Scientist: The target is an HTH IS408-type domain-containing protein from Bacillota, with this sequence: MTQYREILRLHSQGISQRSIARSCQCSHDRVSQVITKAATSEICWPLDPKITDPVLEQSLYPKKISRKSSRRYPDYAYIDKEMMRNGVTLKLLWKEFCEECHQAQALLLMYSQFCFHYREFVEKKRATMHTPRKPGEQIEVD

The starting design is a 66-residue minibinder: SGEELARRLAMRPFMRQQFEVHMEEGRDRVARARAEGKSVDAILAEMRAYRRDYEEFMAELSEGLQ

Where does it sit?

Colleague: Its first helix runs past the target's Val55, Ser59, Ile65 and Leu108, while its second lies against the target's Trp94, Lys95 and Met110. Every structure here, and every gain, loss or tie, is a computational estimate rather than a measurement.

Scientist: What happens to binding if the binder has serine in place of Ala6, phenylalanine in place of Gln17 and tyrosine in place of His22?

Colleague: It likely goes down, so the starting design remains the incumbent, our best so far. Gln17 originally hydrogen-bonds to the target backbone at Lys63 and Ile65, as His22 does at Leu108. The variant cannot be placed reliably, leaving the cause unclear.

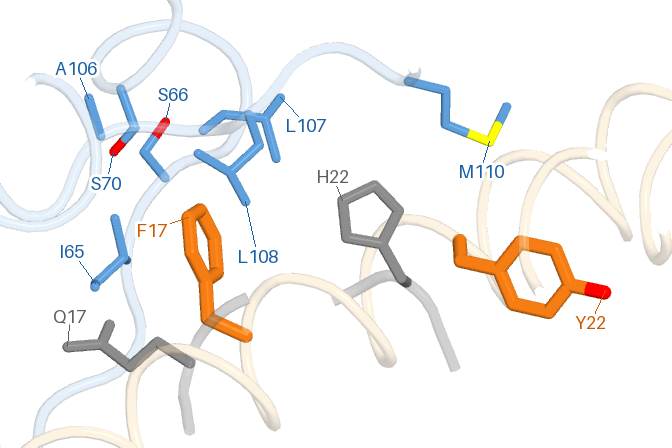
Phenylalanine in place of Gln17 and tyrosine in place of His22, with old side chains gray, new ones orange, and target residues, including Ile65 and Leu108, blue. Each close-up shows one of several predicted models, with close polar atoms joined by dashes; the discussion ignores those that don't recur across predictions.

Scientist: Up, down or flat with leucine in place of Tyr54?

Colleague: Up, by prediction, and the swap is kept. Both side chains rest on target Met110 from the second helix. Leucine may fit more comfortably, though the contacts don't establish why.

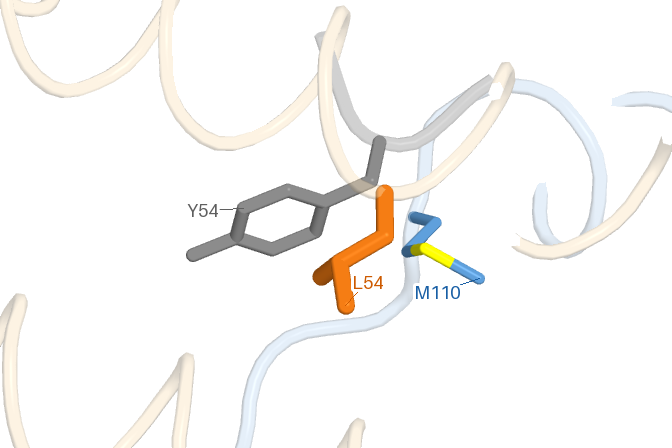
Leucine in place of Tyr54, beside target Met110.

Scientist: Would alanine in place of Pro13 be an upgrade?

Colleague: Yes, a predicted upgrade, and it joins the incumbent. Either residue touches target Ser59 and Pro62. Alanine restores a backbone hydrogen-bond donor, which may steady the first helix, and neighbouring Arg12 gains a bond to the backbone of target Glu42.

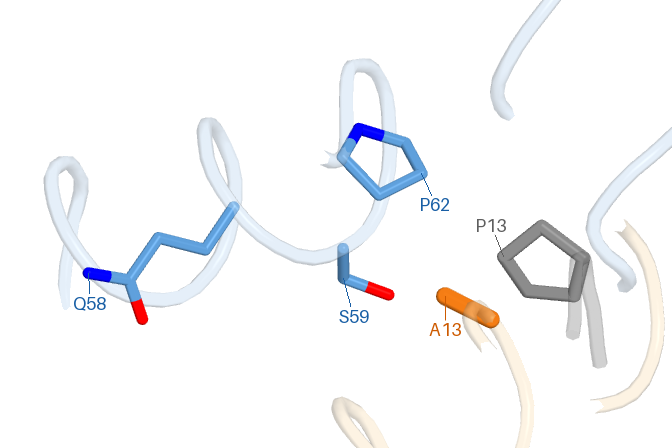
Alanine in place of Pro13, near target Ser59 and Pro62.

Scientist: Weaker or stronger with lysine in place of Gly2, tyrosine in place of Met11 and leucine in place of Gln17?

Colleague: Weaker in the model, so all are dropped. Tyr11 adds contact with target Cys98, but Leu17 loses target Ile65 and cannot make glutamine's hydrogen bond to the Lys63 backbone. That may matter, though this step doesn't isolate it.

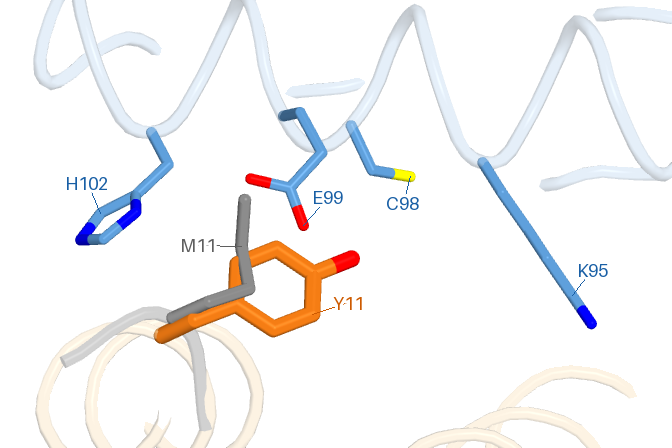
Tyrosine in place of Met11, near target Cys98, Glu99 and His102.

Scientist: What happens with aspartate in place of Glu60?

Colleague: Binding is expected to stay put, and the incumbent stands. The shorter acid loses target Tyr111 but keeps the salt bridge to Lys91 and contact with Trp94, which apparently suffices.

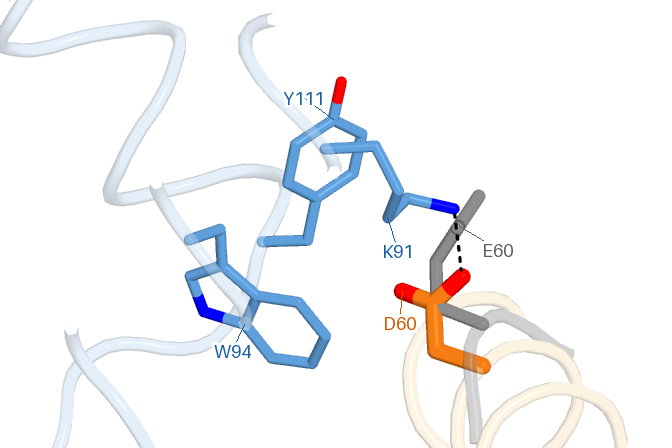
Aspartate in place of Glu60, with target Lys91, Trp94 and Tyr111.

Scientist: Up, down or flat for histidine in place of Ala10, asparagine in place of Gln18 and methionine in place of Phe57?

Colleague: Sharply up, as computed, and all three carry forward. Where alanine hardly reaches the target, His10 lies against its Val55, Gln58 and Ser59 and hydrogen-bonds to the Val55 backbone. Asn18 keeps a backbone bond to target Leu108, while Met57 stays on target Trp94, trading Leu108 and Met110 for Lys95. No single swap can claim the gain.

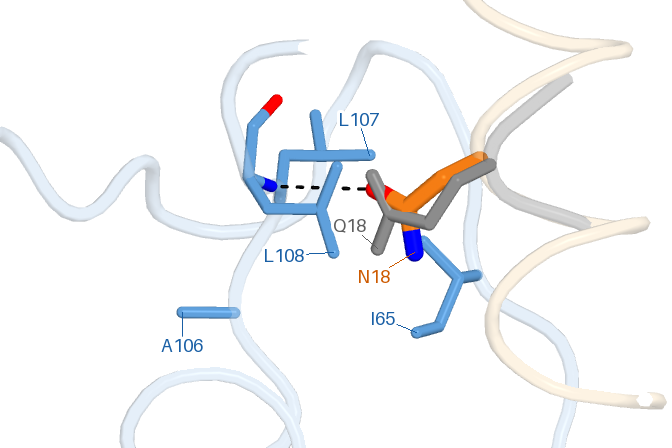
Asparagine in place of Gln18, near target Ala106, Leu107 and Leu108.

Scientist: Suppose we take leucine in place of His10, glutamate in place of Arg48 and glutamine in place of Leu65. An upgrade?

Colleague: No, more of a wash in the predictions, and none is kept. Leu10 preserves histidine's packing without its hydrogen bond, and position 48 has no consistent partner. Gln65 gives up the tail's hold, which in this incumbent is on target Asp48 and Ile51.

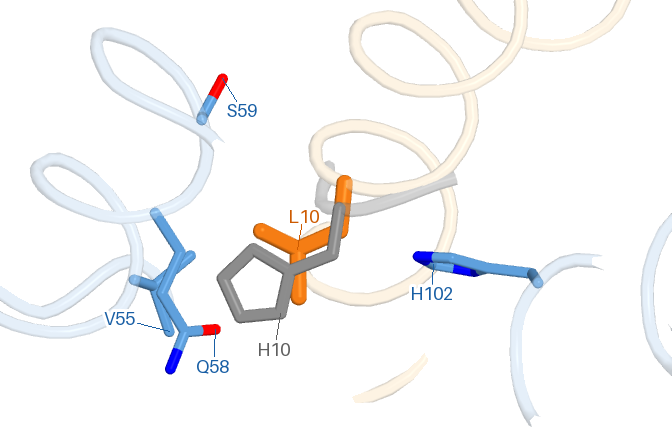
Leucine in place of His10, with target Val55, Gln58 and Ser59.

Scientist: Weaker or stronger with glutamate in place of Gly2, tyrosine in place of Arg7 and asparagine in place of Asp53?

Colleague: Predicted weaker, so the incumbent stays. Tyr7 replaces a salt bridge to target Glu99 with a hydrogen bond. Asn53 still bonds to target Ser112 but loses the backbone bonds at Tyr111 and Ser112. Aspartate's two acceptor oxygens may suit that backbone better, although the other swaps could contribute.

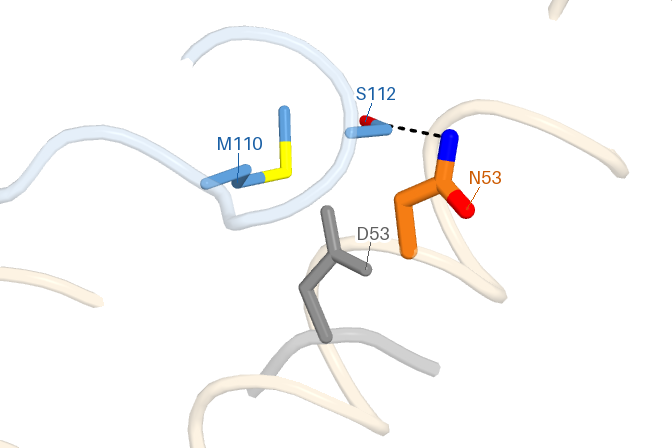
Asparagine in place of Asp53, near target Met110 and Ser112, with the old binder overlaid on the new pose.

Scientist: What does tyrosine in place of His22 do alone?

Colleague: It likely leaves binding unchanged, and histidine stays. Both rings hydrogen-bond to the backbone of target Leu108 and touch Met110, and tyrosine's extra packing brings no evident benefit. This swap alone probably doesn't explain the first step's loss.

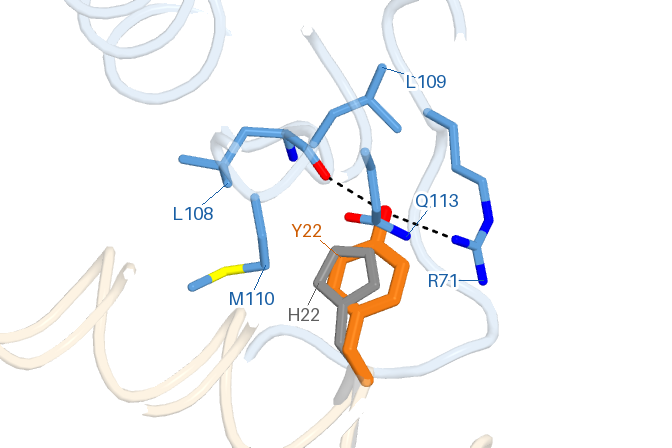
Tyrosine in place of His22, near target Leu108, Met110 and Gln113.

Scientist: Up, down or flat with only glutamine in place of Leu65?

Colleague: Down, by prediction, so leucine remains. The binder's tail loses its packing on target Ile51 and its backbone bond with Asp48. Leucine probably anchors it, and the earlier tie suggests that accompanying swaps can offset the loss.

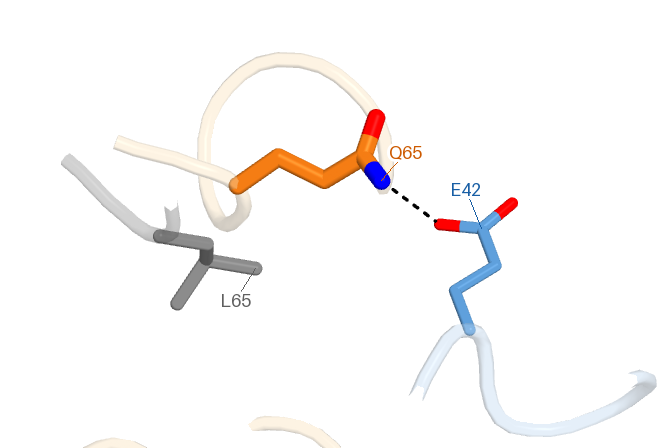
Glutamine in place of Leu65, with target Glu42 and the old binder overlaid on the new pose.

Scientist: Is lysine in place of His22 an upgrade?

Colleague: No, a modelled downgrade, and it is discarded. Lysine keeps the bond to target Leu108, but loses Met110 and brings positive charge near Arg71. Since tyrosine is tolerated, an uncharged ring seems to suit this spot.

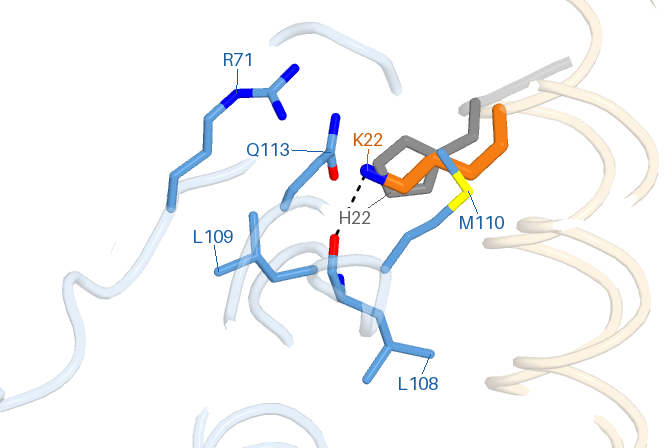
Lysine in place of His22, near target Arg71, Leu108 and Met110.

Scientist: Weaker or stronger with arginine in place of Glu25?

Colleague: Neither, as computed, so glutamate stays. A salt bridge to target Arg71 disappears, and the new charge sits near both Arg67 and Arg71. A fresh hydrogen bond to the target's Arg67 backbone may compensate.

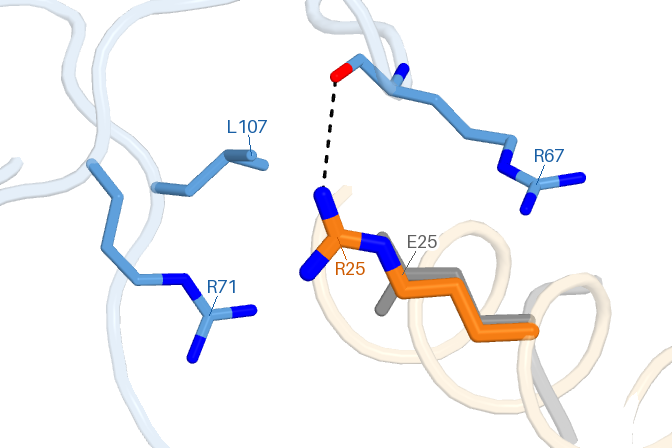
Arginine in place of Glu25, beside target Arg67 and Arg71.

Scientist: What happens with phenylalanine in place of Leu65?

Colleague: Predicted binding falls steeply, and the incumbent holds. The residue leaves target Asp48 and Ile51 for Trp94 and Lys95. With glutamine also losing that attachment, leucine's shape seems to matter along with its hydrophobicity.

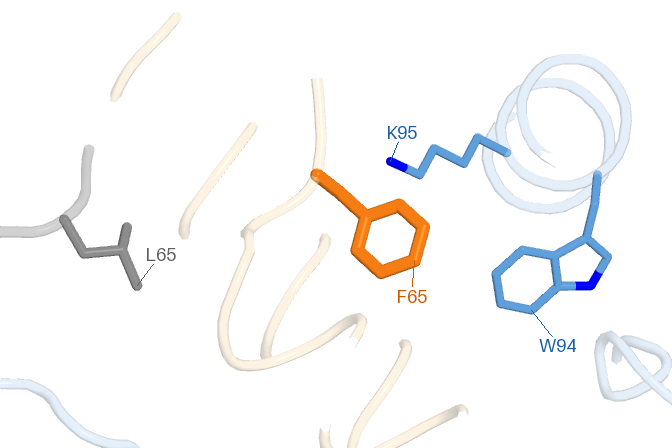
Phenylalanine in place of Leu65, near target Trp94 and Lys95, with the old binder overlaid on the new pose.

Scientist: Up, down or flat for leucine in place of Ala6, lysine in place of Leu9 and phenylalanine in place of Met58?

Colleague: Far down in the model, so none survives. Leu9 nestles against target Ile43 and Ser59, whereas lysine only grazes Ser41 and Glu42. Position 6 moves from target Val55 to Ile51, Phe58 finds no lasting contact, and the whole binder shifts. Putting a charge at a hydrophobic contact is a plausible cause, but isn't isolated.

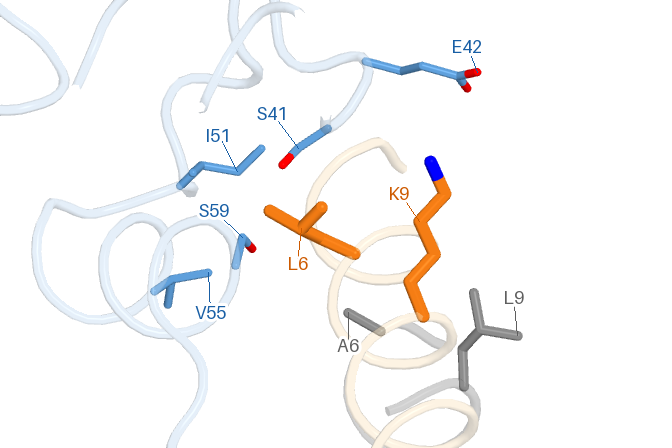
Lysine in place of Leu9 and leucine in place of Ala6, near target Ser41, Glu42, Ile51 and Val55, with the old binder overlaid on the new pose.

Scientist: Would serine in place of Ala49 be an upgrade?

Colleague: No, a predicted wash, and alanine stays. Serine turns a glancing contact with target Ser112 into a hydrogen bond, perhaps merely replacing bonds to water.

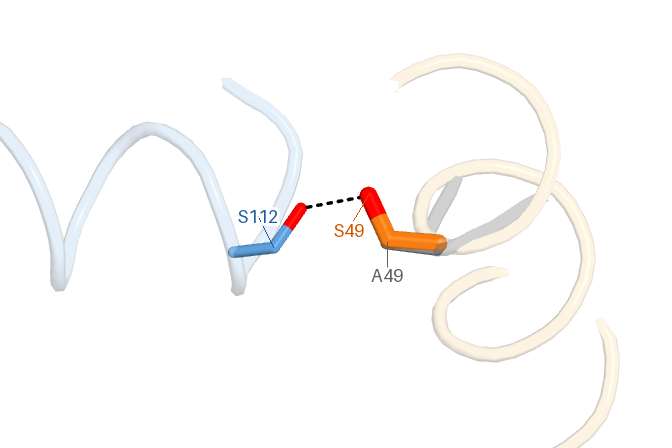
Serine in place of Ala49, beside target Ser112.

Scientist: Weaker or stronger with alanine in place of His10, phenylalanine in place of Ala13 and tryptophan in place of Glu60?

Colleague: Expected to be weaker, so these are left out. Ala10 loses target Val55 and Ser59, Phe13 trades target Ser59 for Lys64, and Trp60 touches target Trp94 but gives up a salt bridge to Lys95. Any of these could contribute.

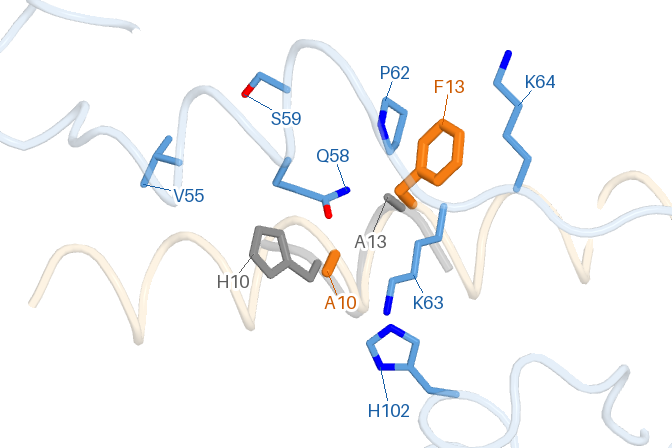
Alanine in place of His10 and phenylalanine in place of Ala13, near target Val55, Gln58, Pro62 and Lys64.

Scientist: Which design comes out best overall?

Colleague: The one with histidine in place of Ala10, alanine in place of Pro13, asparagine in place of Gln18, leucine in place of Tyr54 and methionine in place of Phe57. It is predicted to bind far better than the start, with a confidently modelled interface: SGEELARRLHMRAFMRQNFEVHMEEGRDRVARARAEGKSVDAILAEMRAYRRDLEEMMAELSEGLQ

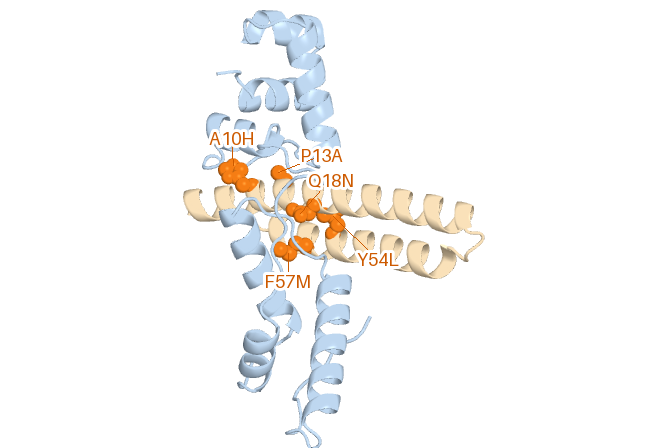
The final complex, with the target pale blue, the binder pale orange and side chains that differ from the start as orange spheres.

Scientist: So what does this target want from a binder?

Colleague: Along the binder's first helix, the predictions favor hydrophobic Leu9, a residue at 10 large enough to reach target Val55, and helix-friendly alanine at 13. Polar side chains at 17 and 18 bond to the target's loop backbone, and an uncharged, hydrogen-bonding ring suits 22. On the second helix they favor Asp53 against target Ser112, Leu54 over tyrosine, and Met57 beside target Trp94, with either acid at 60. In the tail, they favor Leu65 against target Ile51. The evidence for 9, 10, 17, 18, 53 and 57 comes only from combined swaps.

The predictions argue against proline at 13, lysine at 22, glutamine or especially phenylalanine at 65 and, less certainly, a charge at 9 or a hydrophobic residue at 17.